# A nanobody against a Rickettsiales FeS cluster biogenesis protein

The target is an FeS cluster biogenesis domain-containing protein from unclassified Rickettsiales, possibly just one domain of it. The site spans its N-terminal segment, a short helix and neighbouring loops.

Target sequence: MTAIVQLTETAKEHMATMLKEHDKPAIRLGLKGGGCAGFKYEWSLEDEIRSDDEQIKVDGGLFVVDPASVMYLLGTTIDYKKEVFGSYFDIKSPNATSSCGCGESVGF

Starting nanobody, 125 residues: QVQLVESGGGSVQAGGSLRLSCAASGQISNIVAIGWFRQAPGKEREGVAALNKESGNTYYADSVKGRFTVSLDNAKNTVYLQMNSLKPEDTALYYCAALVVIEYSGYGNTYKWYWGQGTQVTVSA

Computed backbone of the complex, before any changes:
């Protein structure tokens, strides 16, 4: 089963690289209260996979989202961008109403 | 276009129950997820419960898990939120929201959220 969260090929490739480089079974995206826009995207590499996580397969492991965070990420597209000033995951959510200038905070 | 109409809000004492309803109309065949968000005074809108129409999977905020149940009546195109063991901190304006596919593409679908106007739930101590 899958959440309605879309990963681009570049995002999947980078997640696979991170999992391999750190020898972890899963990479998590979560939402945590705080930040200037009300919520903060939080990335982590996980040693364990929870059975109630939403799970999307990538090479070498899983991209996971906890059930509470899934509601905010439904319909979201996650891309990985390589720019002159740096590389980053680009999270494009149709549910977001605001973002902070730091790029790490989001309002819903 | 999708229209969502909430009902069932009201005032109850702590420990009580309410059942919210959200009737969907319009181009409802493209709804892929539907659920409930809430906003208390001075707080950001937060997700409460949602249902993926394709998989049947349900999702809950930690603060309501075990107390609230989201369900769908396909025949009536109506989603429900059964709220049990209500607490004062559940007081909020509750919105129904539906995620709709507005464009299909081989590179990824385009989604849009449609929102109802909200129904007030007030829980007194």
């Amino acid at each position: 089963m899958t959440a309605i969260v879309q990963l681009t090929e570049t995002a999947k490739e980078h997640m696979a690289t991170m999992l391999k480089e750190h020898d972890k079974p899963a990479i998590r995206l979560g939402l945590k209260g705080g930040g200037c826009a009300g919520f903060k995207y939080e990335w982590s590499l996980e040693d364990e996979i929870r059975s109630d996580d939403e799970q999307i397969k990538v090479d070498g492991g899983l991209f996971v989202v906890d059930p509470a965070s899934v509601m905010y990420l439904l319909g979201t597209t996650i891309d990985y961008k390589k720019e002159v000033f740096g590389s980053y995951f680009d999270i494009k959510s149709p549910n977001a109403t605001s973002s902070c200038g730091c790029g790490e905070s989001v309002g819903f | 276009q999708v229209q969502l109409v909430e009902s069932g809000g009201g005032s109850v004492q702590a420990g009580g129950s309410l059942r919210l309803s959200c009737a969907a109309s319009g181009q409802i065949s493209n709804i892929v997820a539907i659920g409930w968000f809430r906003q208390a005074p001075g707080k950001e809108r937060e997700g409460v419960a949602a249902l993926n129409k394709e998989s049947g999977n349900t999702y809950y905020a930690d603060s309501v898990k075990g107390r609230f149940t989201v369900s769908l009546d396909n025949a009536k195109n109506t989603v429900y939120l059964q709220m049990n063991s209500l607490k004062p901190e559940d007081t909020a304006l509750y919105y129904c929201a539906a995620l709709v596919v507005i464009e299909y593409s081989g590179y990824g679908n385009t989604y849009k959220w449609y929102w109802g106007q909200g129904t007030q739930v007030t829980v007194s101590a």

All structures and binding outcomes here come from computational prediction, not measurement. Numbering runs sequentially along each chain rather than by an antibody scheme. Every mutation is in the binder, and each mutant is built from and compared with the running best.

## Along the N-terminal segment and helix

Does Asn109Gln help or hurt? It hurts predicted binding. Asn109 in CDR3 makes a backbone hydrogen bond to target Gln6, and with glutamine the binder cannot be placed reliably. An extra methylene need not break a backbone bond, so the contacts leave the cause open.

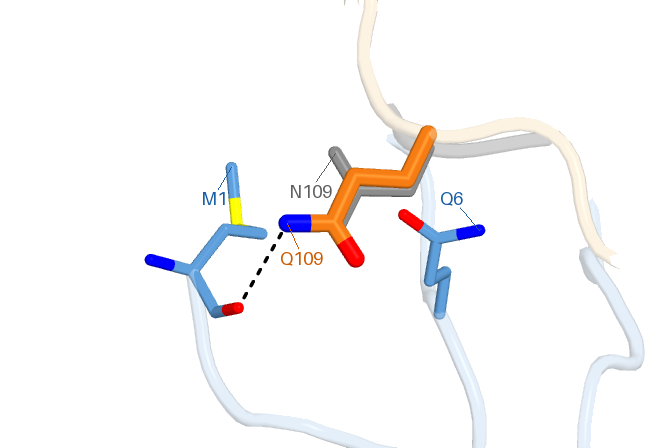
Asn109Gln near target Met1 and Gln6, with the old side chain gray, the new one orange and target residues blue. These views use one predicted model apiece and draw its polar contacts as dashes; a bond that most other predictions lack is treated as absent in the text.

Does Ala50Phe make the binder stick better? No, predicted binding stays roughly where it was. Ala50 in CDR2 rests against target Met71, and phenylalanine reaches target Leu74 as well. There seems to be room for a ring but little reward, so alanine stays.

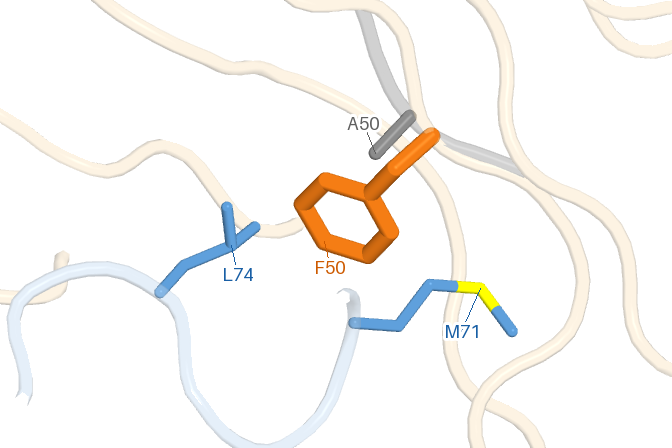
Ala50Phe with target Met71 and Leu74.

Do Val32Leu, Gly108Thr and Trp113Phe together make a better binder? Yes, a far better one in the prediction, and this mutant becomes the running best. In CDR1, valine touches target Ile4, while the longer leucine spans Thr2 and Ile4. In CDR3, threonine presses against target Gln6, which glycine only grazes, and phenylalanine keeps tryptophan's contacts with target Leu74, Pro94 and Asn95. Binder Glu54 also gains a hydrogen bond to the backbone of target Thr2. A snugger fit along the N-terminal segment may explain the gain, but no single mutation can be credited.

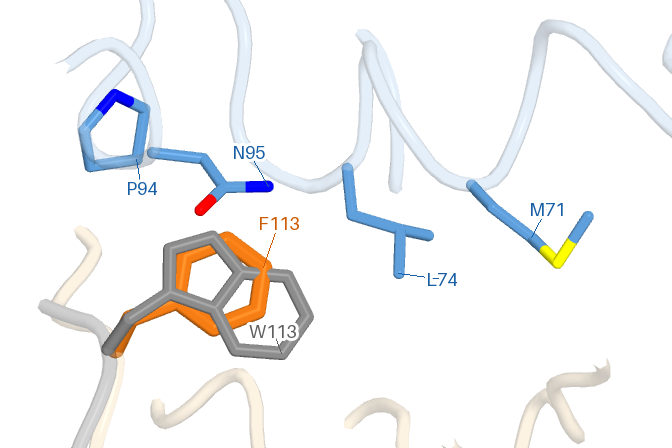
Trp113Phe with target Met71, Leu74, Pro94 and Asn95.

## The CDR2 face

Does Tyr59Glu disrupt association with the target? Yes, it is predicted to do so severely. Tyr59 lies against target Ile4, Pro67 and Val70 and hydrogen-bonds to target Glu54, whereas the mutant has no dependable docked position. Losing the ring probably uncovers that nonpolar patch, and a negative charge beside an acidic residue may add to the cost.

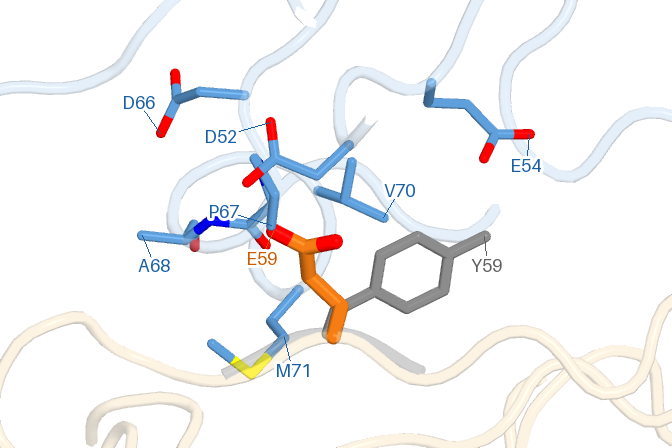
Tyr59Glu laid onto the earlier design's pose, with target Asp52, Glu54, Pro67, Val70 and their neighbours.

What's the binding verdict on Asn52Ser? Unfavorable: predicted binding is weaker. Both side chains only brush target Ile4, but the mutant loses a hydrogen bond from binder Glu54 to target Thr2 and a contact between binder Phe37 and target Met71. Asparagine may act indirectly, by shaping CDR2.

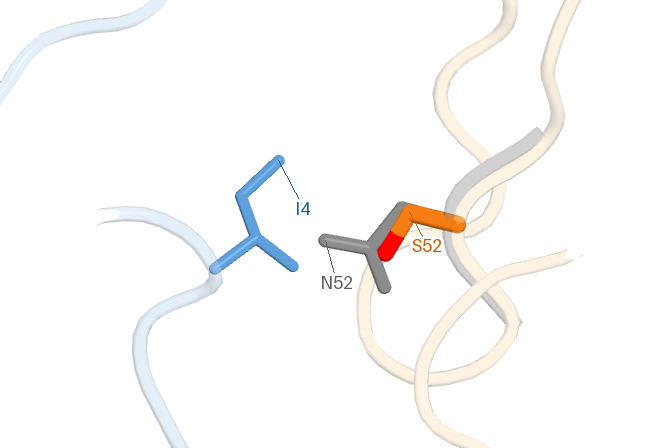
Asn52Ser with target Ile4.

What would you anticipate from Asn57Arg? An improvement is predicted, and Arg57 joins the running best. Asparagine hardly reaches target Glu54. Arginine forms a salt bridge with it and hydrogen-bonds to the backbone of target Asp52 and Asp53. A long, positive side chain suits this acidic stretch, apparently enough to outweigh losing the salt bridge from binder Lys65 to target Asp52 and the Phe37 contact.

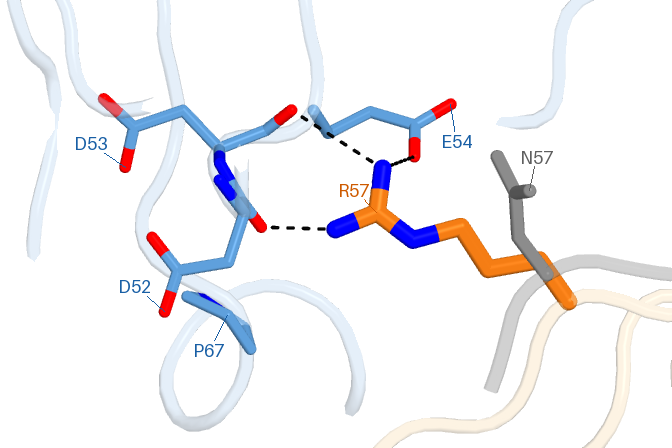
Asn57Arg with target Asp52, Asp53, Glu54 and Pro67.

## Across the three binding loops

Does Leu99Asn help or hurt? It hurts badly in the prediction. Leu99 in CDR3 nestles against target Leu74 and Gly75, and with asparagine no convincing complex emerges. A shorter, polar side chain is probably a poor match for this nonpolar surface.

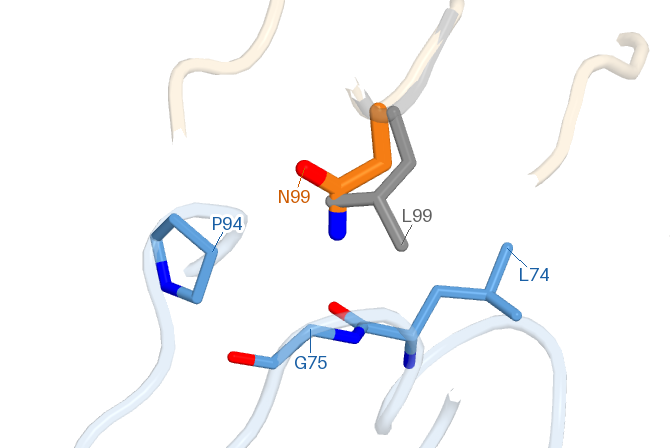
Leu99Asn laid onto the earlier design's pose, with target Leu74, Gly75 and Pro94.

Does the binder stick better with Leu32Val, Arg57Asn and Phe113Trp? No, predicted binding is far worse. Valine keeps target Ile4 but gives up Thr2, asparagine loses the salt bridge and hydrogen bonds to the acidic stretch, and tryptophan touches the same residues as phenylalanine. The losses at 32 and 57 are the likeliest causes, though their shares cannot be separated.

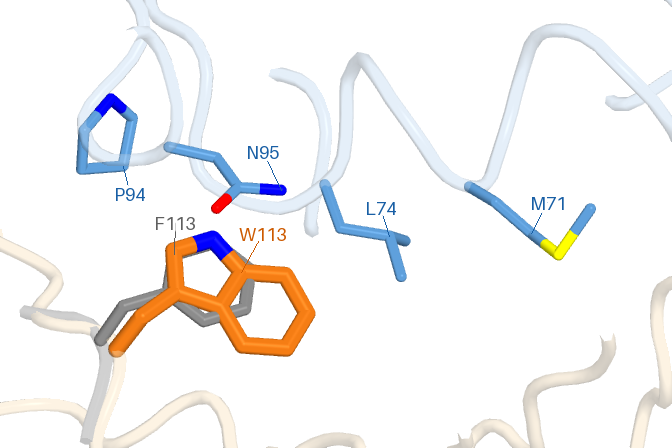
Phe113Trp with target Met71, Leu74, Pro94 and Asn95.

Does Ile28Thr make a better binder? No, it is predicted to be about the same. Neither side chain at this CDR1 position makes lasting contact with the target, which probably explains the indifference. Isoleucine stays.

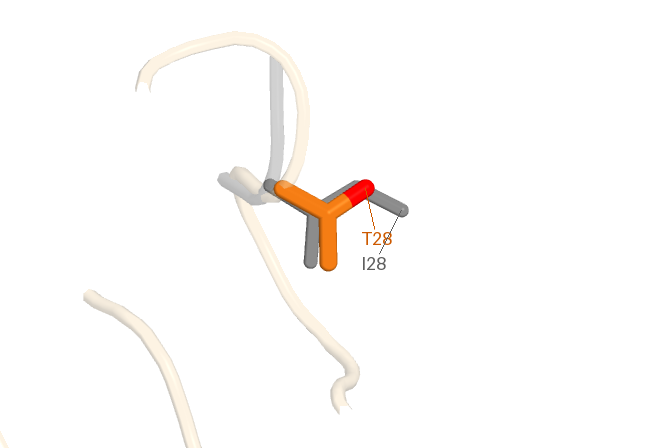
Ile28Thr, with no target residue close enough to draw.

Does Ala50Gly disrupt association? No, modelled association is essentially unaffected. Glycine nearly loses touch with target Met71, but binder Phe37 and Tyr59 pick up contact with it, perhaps compensating. With both a larger and a smaller residue tolerated, position 50 looks permissive. Alanine again stays.

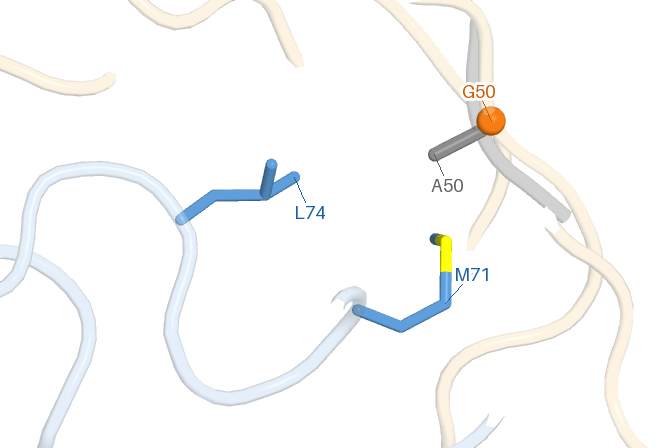
Ala50Gly with target Met71 and Leu74.

What's the verdict on Ala50Leu, Asn109His and Tyr111Gln together? Strongly unfavorable for predicted binding. Leucine adds contact with target Leu74, and histidine keeps the backbone bond to target Gln6 while touching Thr2. Tyr111 in CDR3 hydrogen-bonds to target Gln6 and the Ala3 backbone and lies against Gln6 and Gly75; glutamine retains only the Ala3 bond. The Arg57 salt bridge also disappears. Losing the tyrosine ring is the leading suspect, but that mutation is not tested alone.

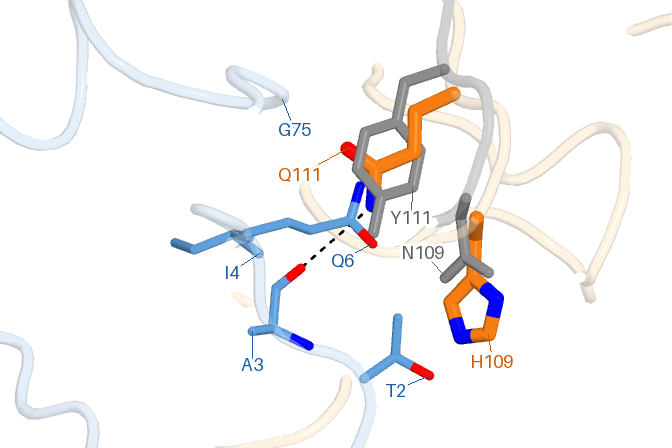
Tyr111Gln and Asn109His with target Thr2, Ala3, Ile4, Gln6 and Gly75.

## CDR1 and CDR3 beside the N-terminal segment

What would you expect from Leu32His? A steep decline in predicted binding. Leucine bridges target Thr2 and Ile4, while the histidine mutant cannot be docked with confidence. A flat, polar ring probably fits poorly where a branched hydrocarbon sits.

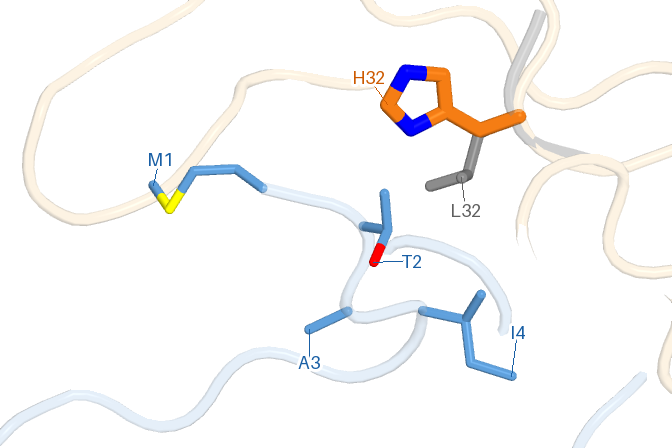
Leu32His with target Met1, Thr2, Ala3 and Ile4.

Does Leu32Met help or hurt? It hurts, by a large predicted margin. Methionine keeps target Thr2 but loses Ile4, and binder Glu54 drops a hydrogen bond to Thr2. Being nonpolar seems insufficient here: valine reaches only Ile4, methionine only Thr2, and leucine both.

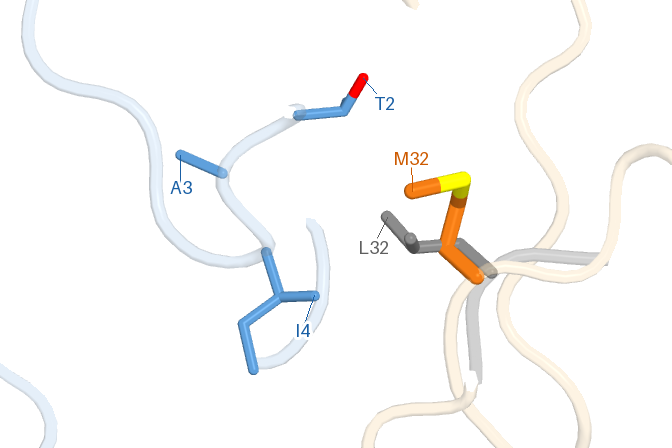
Leu32Met with target Thr2, Ala3 and Ile4.

Do Thr108Tyr, Asn109His and Phe113Trp make the binder stick better? No, predicted binding holds roughly level, and the running best is unchanged. Tyrosine trades contact with target Gln6 for Thr8, histidine preserves the backbone bond to Gln6, and tryptophan still covers target Leu74, Pro94 and Asn95. Unless opposing effects cancel, His109 and Trp113 are unlikely to be the main reasons the earlier mutants carrying them fall behind.

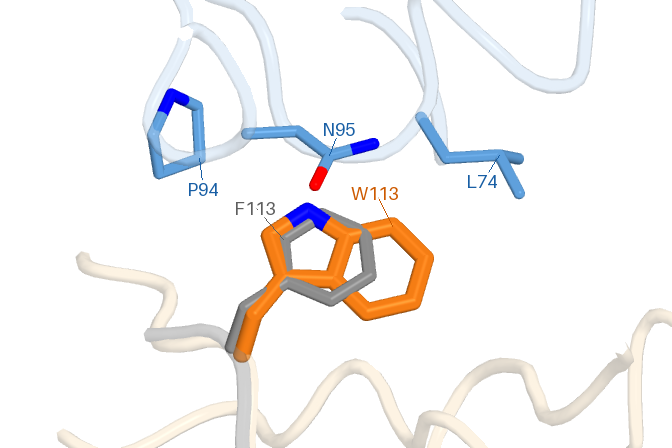
Phe113Trp with target Leu74, Pro94 and Asn95.

Does Asn109Gly make a better binder? No, a far worse one is predicted. The backbone bond to target Gln6 survives, but binder Leu32 loses target Ile4 and binder Glu54 loses its hydrogen bonds to target Thr2, which binder Tyr104 and Tyr111 now touch. Taken with the glutamine and histidine mutants, this suggests that residue 109 influences how the loop seats the N-terminal segment.

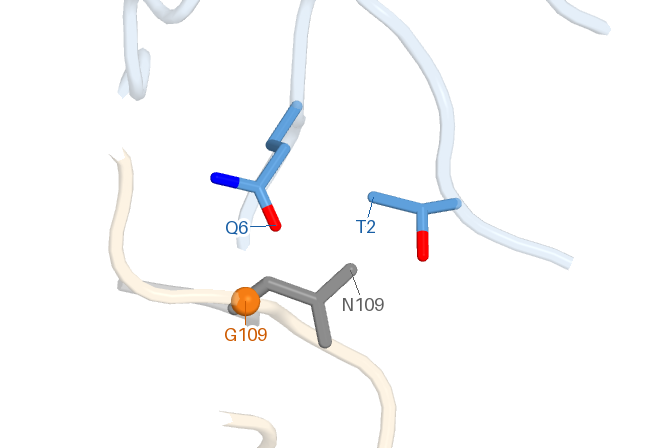
Asn109Gly with target Thr2 and Gln6.

## The helix and its flanking loops

Does Tyr59Asn disrupt association? Yes, modelled association suffers greatly. Asparagine still touches target Pro67 and Val70 but loses Ile4 and the hydrogen bond to target Glu54. Since a neutral replacement also fares badly, tyrosine's size and reach probably matter apart from any charge effect.

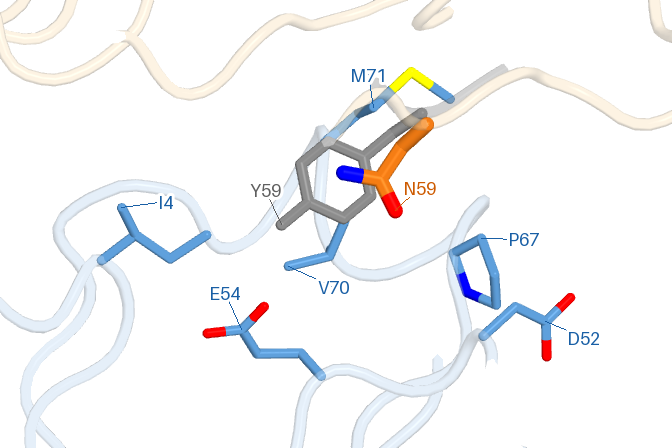
Tyr59Asn with target Ile4, Asp52, Glu54, Pro67, Val70 and Met71.

What's the verdict on Arg57Leu, Leu99Val and Phe113Leu together? Unfavorable: predicted binding is much weaker, and the model finds no trustworthy arrangement. Leucine at 57 cannot reproduce arginine's bonds to the acidic stretch, while smaller side chains at 99 and 113 probably cover less of the surface around target Leu74. Any or all could be responsible.

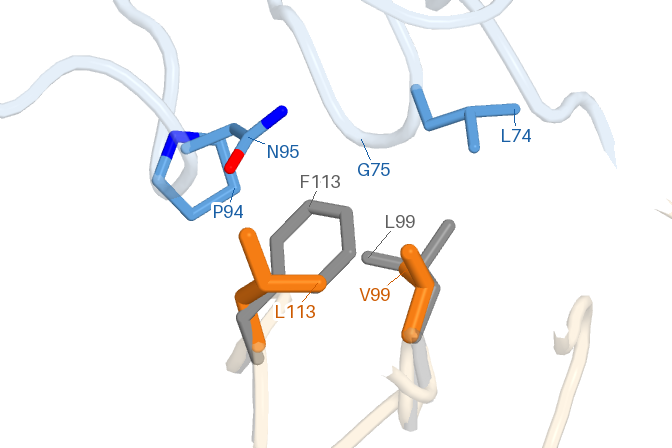
Phe113Leu and Leu99Val laid onto the earlier design's pose, with target Leu74, Gly75, Pro94 and Asn95.

## The resulting interface

The best design carries Val32Leu, Asn57Arg, Gly108Thr and Trp113Phe. Its predicted binding is far better than the starting nanobody's, though the modelled interface is only moderately confident.

Final sequence: QVQLVESGGGSVQAGGSLRLSCAASGQISNILAIGWFRQAPGKEREGVAALNKESGRTYYADSVKGRFTVSLDNAKNTVYLQMNSLKPEDTALYYCAALVVIEYSGYTNTYKFYWGQGTQVTVSA

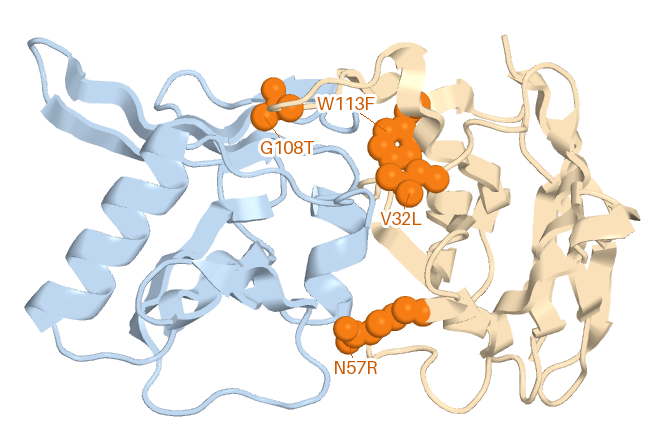
The final complex, with the target pale blue, the binder pale orange and side chains that differ from the start as orange spheres.

## What this target wants from a binder

Along the target's N-terminal segment, the predictions favor binder Leu32 spanning Thr2 and Ile4, with binder Glu54 hydrogen-bonding to Thr2. They favor keeping Asn52 and Asn109, apparently for indirect support, and probably Tyr111 against target Gln6 and Gly75.

At the target's acidic stretch and helix, they favor binder Arg57 for its charge and hydrogen bonds, and Tyr59 for combining a broad ring with a bond to target Glu54. Around target Leu74, they favor nonpolar Leu99 and are consistent with either phenylalanine or tryptophan at 113.

Binder positions 28 and 50 look forgiving, and 108 may be too. The predictions argue against histidine or methionine at 32, serine at 52, smaller polar or acidic residues at 59, asparagine at 99, and glycine or glutamine at 109.